Client: The target is a DUF2922 domain-containing protein from Anaerovibrio: MAKKLNMVFTRGESGTKTISLADPKDGITASEVKGVMQNIIDKDVFLFETGSPIDGIKRAYIRETIITELPEA

The starting antibody Fv, numbered sequentially along each chain, is: VH: QVQLVQSGAEVVKPGASVKVSCKASGYFDTSGPLHWVRQAPGQGLEWIGSILPALGFSNYAQKFQGRATLTVDTSISTAYMELSRLRSDDTAVYYCTRRVDKKQPSFSVWGKGTTVTVSS VL: DIVMTQTPLSLSVTPGQPASISCKSSQSLVSSSGNSLLSWYLQKPGQSPQSLIYKASNRFSGVPDRFSGSGSGTDFTLKISRVEAEDVGVYYCGQHNFFSATFGSGTKVEIK

This is the structural model for those sequences.
Amino acid sequence: MAKKLNMVFTRGESGTKTISLADPKDGITASEVKGVMQNIIDKDVFLFETGSPIDGIKRAYIRETIITELPEA
Amino acid sequence: QVQLVQSGAEVVKPGASVKVSCKASGYFDTSGPLHWVRQAPGQGLEWIGSILPALGFSNYAQKFQGRATLTVDTSISTAYMELSRLRSDDTAVYYCTRRVDKKQPSFSVWGKGTTVTVSS
Amino acid sequence: DIVMTQTPLSLSVTPGQPASISCKSSQSLVSSSGNSLLSWYLQKPGQSPQSLIYKASNRFSGVPDRFSGSGSGTDFTLKISRVEAEDVGVYYCGQHNFFSATFGSGTKVEIK
């Protein structure tokens, strides 16, 4: 199983930026993720891209892909 | 005020592993990464990797991928760096460091360093 | 990967004379908020590195005003207006994002 944590930030009125981290720990909480996202905003650590600066938290979610192999007959 | 207190010097044989600890005194912010940097004798600073305790996420320089392992025990505010399959050119001072002030975005807190000597 | 190229590799300076150190990054260090995320560090003999300059031009607390940083984007300079004996050591430029960091190769400053 592969998991990705997706942290979605706002950029101005309509823009977003998503940061994806592979294989976060099991049992991760919304509070822990929000704390990291706020720290990223506060520390101004991402290099400029076109558009508005990263300025807020939009959402976070885990995407997991499950592959179930069917046994050969 | 945060200080980073590192474990003592290590002398190890080639092929072995070493595990260096870094304990934060005072508040340990788990929402920010802690970084590891080494310096071989007479050489410059070399970034090894970082760990983000709140998410259990580690990032490594390519040179160290597969040999370095970063962990953290948040209950005792202690980070660890383990380096395996040691060679003589892994002899270095190993530092833990982090950025703590949002207004001064630089590595502003450094451990004193842990000397690791790989003797042949 | 961001590569930091630092020149010169060493300087031998008469006391009281100026010194200048260059740092070039392989890509722009301008943040999403418009700051140049370039730091300068000094490592005195036998010590851990210490911060001198953040955001290209801002002195860290307690750093004398003879140290000044300039530049933006990819090209940065650290100047010491009058080198003193206590300024001896190795100077590093560095950048870091949230998850990684890169340092220049260092510039050793000695007194003639």

Consultant: All the structures and outcomes here come from a prediction model, and real binding may differ.

Client: Up, down or flat: how does light-chain N97D affect predicted binding?

Consultant: Flat. Asn and Asp both only graze target Val45, so the new charge has no evident partner. Neighbouring residues add some hydrophobic contact, but the starting design remains the running best.

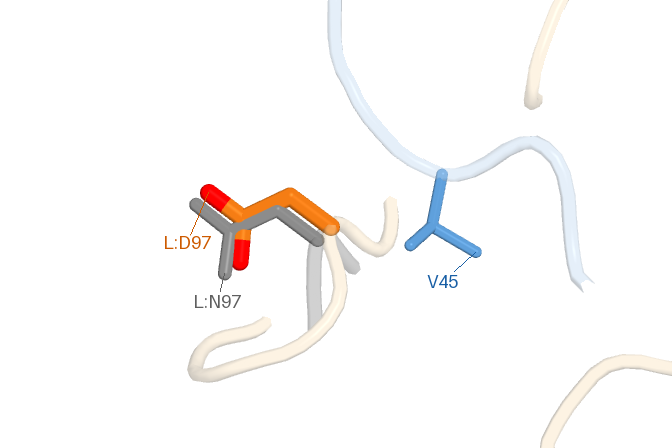
Light-chain N97D beside target Val45, with the old side chain gray, the new one orange and target residues blue. Dashes in these pictures mark polar contacts in a single prediction; the description keeps to bonds found in a majority of the models.

Client: Compared with the running best, does heavy-chain P105L improve predicted binding?

Consultant: No, it is on a par. Pro105 has no steady contact, whereas Leu reaches target Lys43 and Val45. That extra packing brings no clear benefit alone, and the change is set aside.

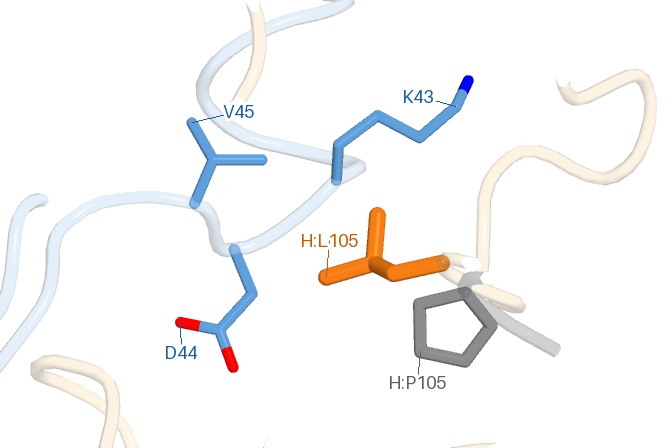
Heavy-chain P105L with target Lys43, Asp44 and Val45.

Client: Can light-chain L37Y, F98L and F99L together out-bind the running best?

Consultant: No, they tie in the prediction. Tyr37 trades packing on target Val45 for a hydrogen bond to Asp44. In CDR-L3, Phe98 lies against target Val36, Asn39, Ile40 and Val45, but the smaller Leu keeps only Ile40, and Leu99 lets go of Ile19 and Leu21. Heavy-chain Ser31 also loses its hydrogen bonds to target Asn39. The contacts don't explain why so much loss is tolerated.

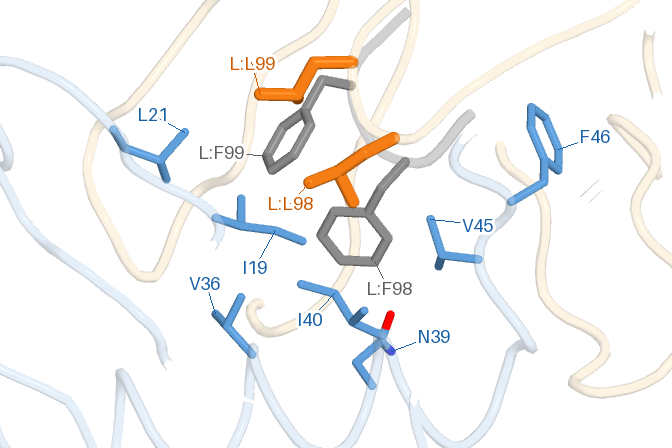
Light-chain F98L and F99L with target Ile19, Leu21, Val36, Ile40 and Val45.

Client: How would heavy-chain D29L and S31N, with light-chain N97H, alter engagement with the target?

Consultant: They greatly weaken predicted engagement. In CDR-H1, Ser31 fits against target Gly35 and Val36 and hydrogen-bonds to Asn39 through both backbone and side chain; Asn keeps only the backbone bond. Leu29 loses Asp's faint touch on Asn39, while His97 meets target Leu47. A small residue may suit this close approach to the helix, but no single change can be blamed.

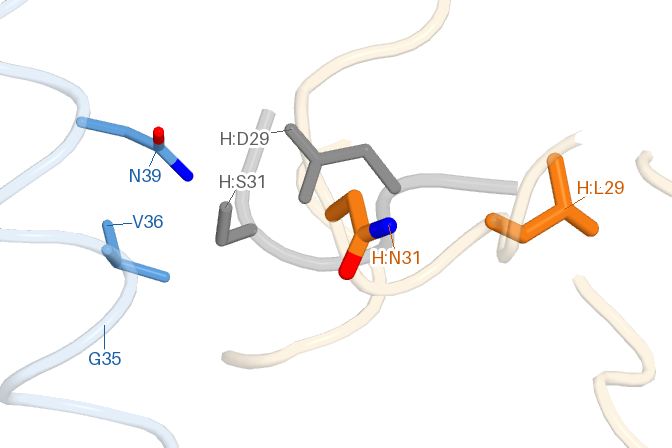
Heavy-chain S31N and D29L with target Gly35, Val36 and Asn39.

Client: Do heavy-chain F57Y and P105L, with light-chain S31T, represent an improvement?

Consultant: Yes, a predicted improvement, and all three carry forward as the running best. Tyr57 rests on target Leu21 as Phe did, and Leu105 reaches Lys43. In CDR-L1, Thr31 keeps Ser's hydrogen bond to target Asp44 and adds packing there, plausibly through its extra methyl group. P105L alone is flat, so the other changes or the combination probably matter.

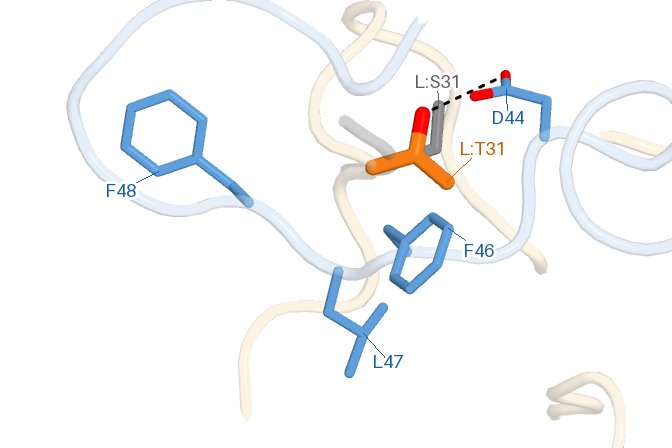
Light-chain S31T with target Asp44, Phe46, Leu47 and Phe48.

Client: For light-chain L37K, in which direction does predicted binding move?

Consultant: Neither way. Leu37 sits against target Val45, while Lys lies against Leu47 and forms no salt bridge to nearby Asp44. Elsewhere, added hydrogen bonds may offset lost packing. The running best stands.

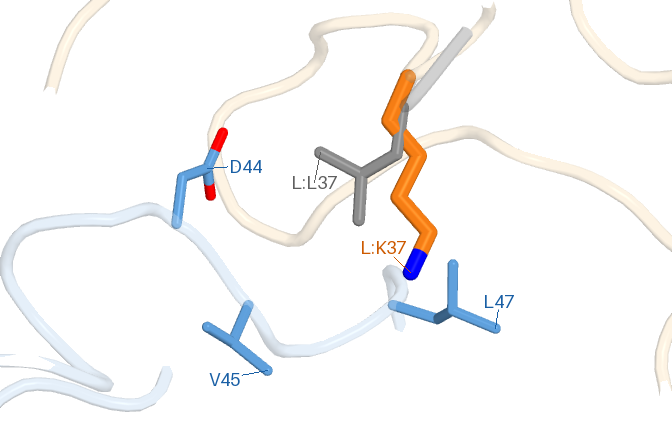
Light-chain L37K with target Asp44, Val45 and Leu47.

Client: Up, down or flat for heavy-chain G56L with light-chain V30L and F98D?

Consultant: Down, in the model. Leu56 gains contact with target Lys25, and Leu30 keeps the backbone bond to Phe48 but loses Val's packing there. Asp98 gives up the aromatic ring's hold on target Asn39, Ile40 and Val45, and heavy-chain Ser31 loses its bonds to Asn39. A carboxylate on this largely hydrophobic patch is a likely cost, though it isn't tested alone.

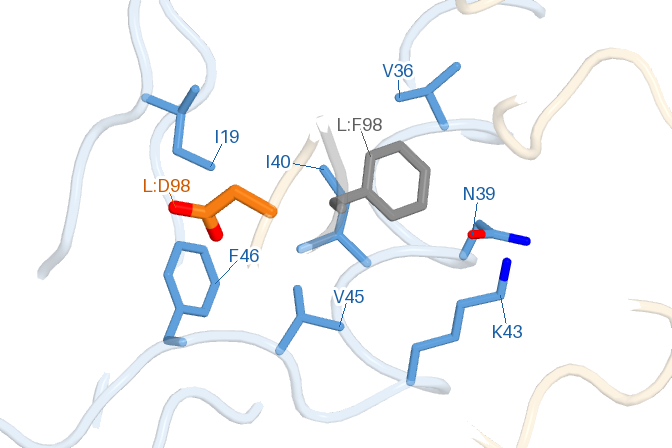
Light-chain F98D with target Asn39, Ile40, Val45 and Phe46.

Client: Does heavy-chain A54F improve on the running best?

Consultant: No, predicted binding declines. Phe keeps Ala's backbone hydrogen bond to target Lys25 and adds packing on Glu32 and Val36. However, heavy-chain Ser31 loses Val36, and heavy-chain Arg99 sits close to the like-charged target Lys43. The bulky ring may disturb the fit along the helix.

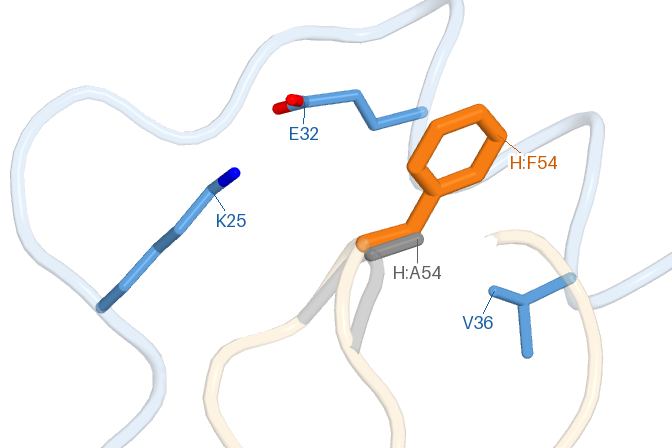
Heavy-chain A54F with target Lys25, Glu32 and Val36.

Client: Can heavy-chain G56L with light-chain S33Y and N97H out-bind the running best?

Consultant: No, it is predicted to fall short. Tyr33 covers target Asp44, Pro53 and Ile54 and bonds to the Ile54 backbone, but sacrifices Ser's hydrogen bond to Asp44. Leu56 and His97 again meet target Lys25 and Leu47. The lost bond may matter, but both companion changes also appear in earlier losing steps.

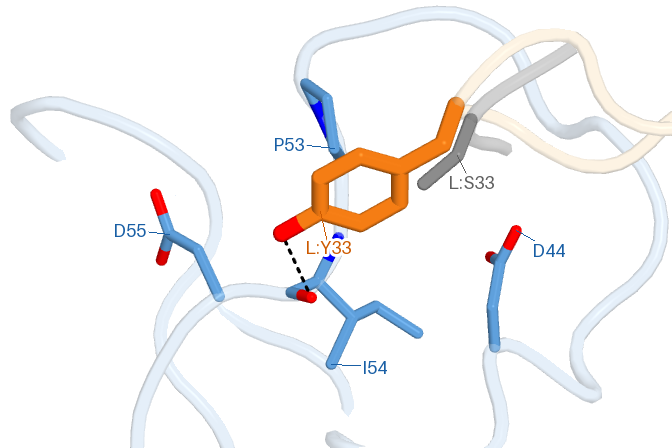
Light-chain S33Y with target Asp44, Pro53 and Ile54.

Client: What would heavy-chain A54D and G56P, with light-chain F98M, do to engagement?

Consultant: They weaken it, by prediction. Asp54 keeps the backbone bond to target Lys25 and touches Val36, while Pro56 only brushes Leu21. Flexible Met98 spreads over target Ile19, Ile40, Val45 and Phe46, with a backbone bond to Val45. Yet heavy-chain Ser31 loses both Val36 and Asn39. Replacing Gly with rigid Pro may reshape CDR-H2, though the changes can't be separated.

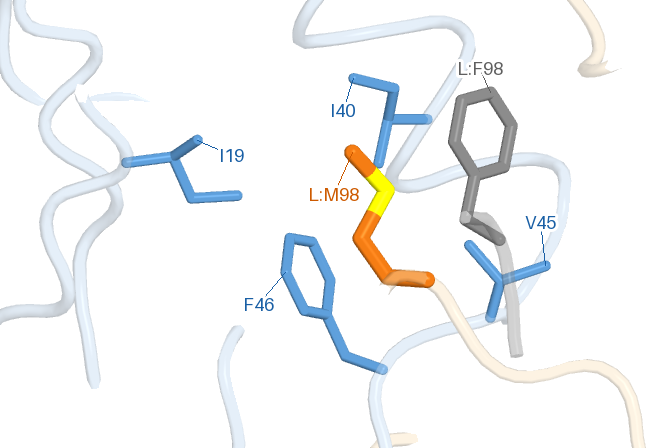
Light-chain F98M with target Ile19, Ile40, Val45 and Phe46, the old binder laid onto the new pose.

Client: Is heavy-chain L55Y an improvement?

Consultant: No, a large predicted regression. Leu55 nestles among target Leu5, Ile28, Val33 and Val36 while its backbone bonds to that of Lys25. With Tyr, the model cannot place the binder reliably, so there are no new contacts to interpret. The pocket probably suits a branched aliphatic side chain better than a long ring with a polar tip.

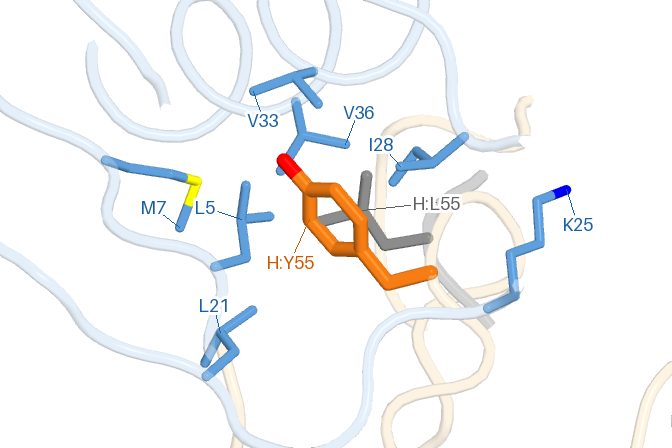
Heavy-chain L55Y with target Leu5, Lys25, Ile28, Val33 and Val36.

Client: Which way does light-chain L29Y move predicted binding?

Consultant: It stays level. Leu29 skims target Leu47 and Tyr packs against it, but covering that residue seems to offer little. The change isn't kept.

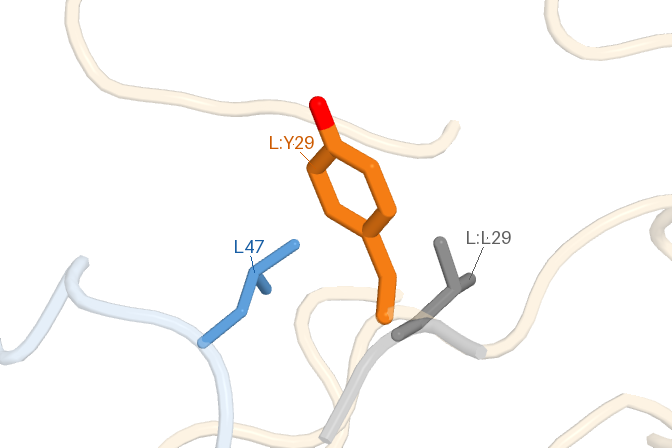
Light-chain L29Y beside target Leu47.

Client: Up, down or flat for heavy-chain L52M and Y57I with light-chain F98W?

Consultant: Flat, as modelled. Met52 takes over Leu's contact with target Val36, and Ile57 holds Leu21 while adding Asp23 and Pro24. Trp98 keeps target Ile40 and Val45 and extends to Leu21 and Val36, though heavy-chain Ser31 loses its bonds to Asn39. These positions seem to accept other hydrophobic shapes, at least together.

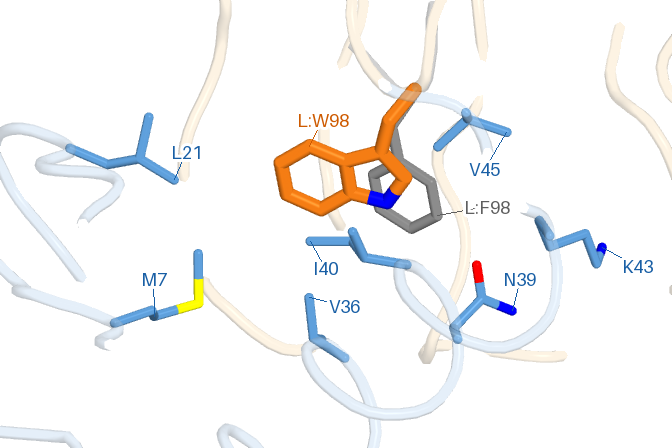
Light-chain F98W with target Leu21, Val36, Ile40 and Val45.

Client: Do heavy-chain L55G and Q104E, with light-chain L37V, improve on the running best?

Consultant: No, predicted binding declines sharply. Gly55 retains the backbone bond to target Lys25 but empties the hydrophobic pocket, and neighbouring Ala54 loses its own bond to Lys25. Glu104 only just reaches target Lys43, and Val37 loses Val45. The vacant pocket is the likeliest cause, given how sensitive position 55 is to Tyr, though the other changes may contribute.

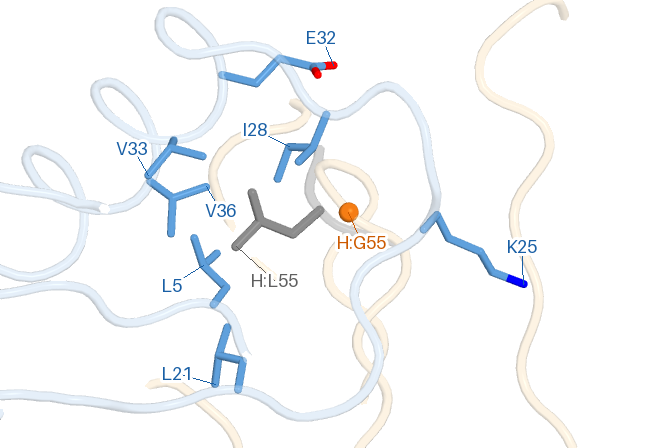
Heavy-chain L55G with target Leu5, Lys25, Ile28, Val33 and Val36.

Client: Can heavy-chain Y57N with light-chain S32T and F98L out-bind the running best?

Consultant: No, the prediction has it falling short. Asn57 stays on target Leu21 and bonds to the Ala22 backbone. Thr32 keeps Ser's contacts with target Phe46 and Pro53, adding packing on Phe46. Leu98 holds Ile40 and Val45 and gains Ile19, but target Asn39 loses both this contact and its bonds to heavy-chain Ser31. Similar losses occur in tied steps, so the contacts don't settle the cause.

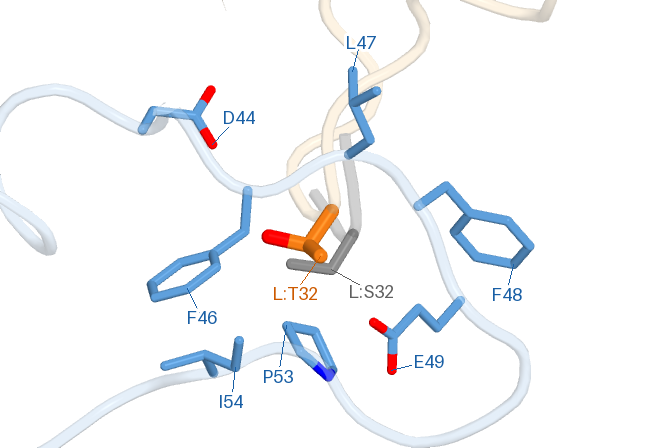
Light-chain S32T with target Asp44, Phe46 and Pro53.

Client: How would light-chain T31I, S32I and N97Y affect engagement?

Consultant: They are expected to weaken it. Ile31 lies against target Asp44, Val45 and Phe46 but has no hydroxyl for Asp44, and light-chain Asn35 loses its bond to that residue too. Ile32 keeps the backbone bond to target Phe46 and adds packing, while Tyr97 meets Leu47. Surrounding a carboxylate with hydrocarbon in place of hydrogen-bond donors plausibly outweighs the added contact.

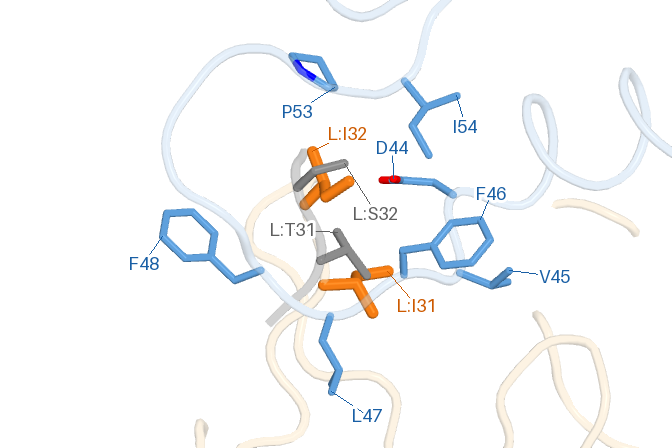
Light-chain S32I and T31I with target Asp44, Val45, Phe46 and Pro53.

Client: Does heavy-chain R99N represent an improvement?

Consultant: Yes, predicted binding improves, and it becomes the running best. Arg99 in CDR-H3 presses against target Lys43, putting two positively charged residues together. Neutral Asn hardly touches it, and heavy-chain Asp101 gains a backbone hydrogen bond to Lys43. Relief of repulsion may let the loop settle better.

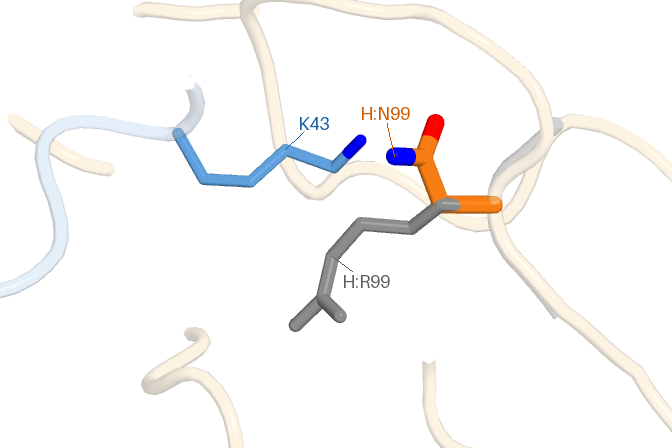
Heavy-chain R99N beside target Lys43.

Client: Which design is best overall?

Consultant: The one carrying heavy-chain F57Y, R99N and P105L with light-chain S31T. It is predicted to bind better than the start, with a confidently modelled interface: VH: QVQLVQSGAEVVKPGASVKVSCKASGYFDTSGPLHWVRQAPGQGLEWIGSILPALGYSNYAQKFQGRATLTVDTSISTAYMELSRLRSDDTAVYYCTRNVDKKQLSFSVWGKGTTVTVSS VL: DIVMTQTPLSLSVTPGQPASISCKSSQSLVTSSGNSLLSWYLQKPGQSPQSLIYKASNRFSGVPDRFSGSGSGTDFTLKISRVEAEDVGVYYCGQHNFFSATFGSGTKVEIK

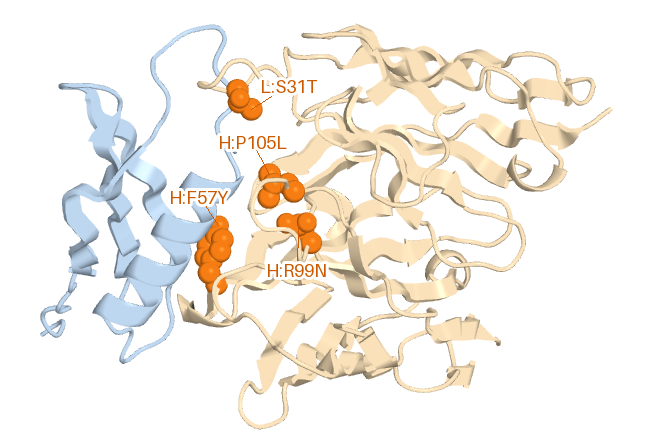
The whole final complex, with the target pale blue, the binder pale orange and side chains that differ from the start as orange spheres.

Client: What does this target want from a binder?

Consultant: The predictions favor Leu at heavy-chain 55, filling the pocket of target Leu5, Ile28, Val33 and Val36, with small Ala54 beside it and both backbones bonded to Lys25. They favor small, polar heavy-chain Ser31 against target Asn39, and neutral Asn99 over Arg near Lys43.

On the light chain, they favor Thr31, Ser33 and Asn35 as hydrogen-bond donors around target Asp44, with the backbones of Val30 and Ser32 pairing with target Phe48 and Phe46. Hydrophobic side chains suit light-chain 98, over target Ile40 and Val45, and heavy-chain 52 and 57, over Val36 and Leu21, with some freedom of shape.

The predictions argue against Tyr at heavy-chain 55 and Phe at 54. Less certainly, since these come in combinations, they disfavor emptying the pocket, replacing heavy-chain Gly56, putting an acid at light-chain 98 or stripping donors from target Asp44. Extra packing alone, especially on target Leu47, brings no predicted gain.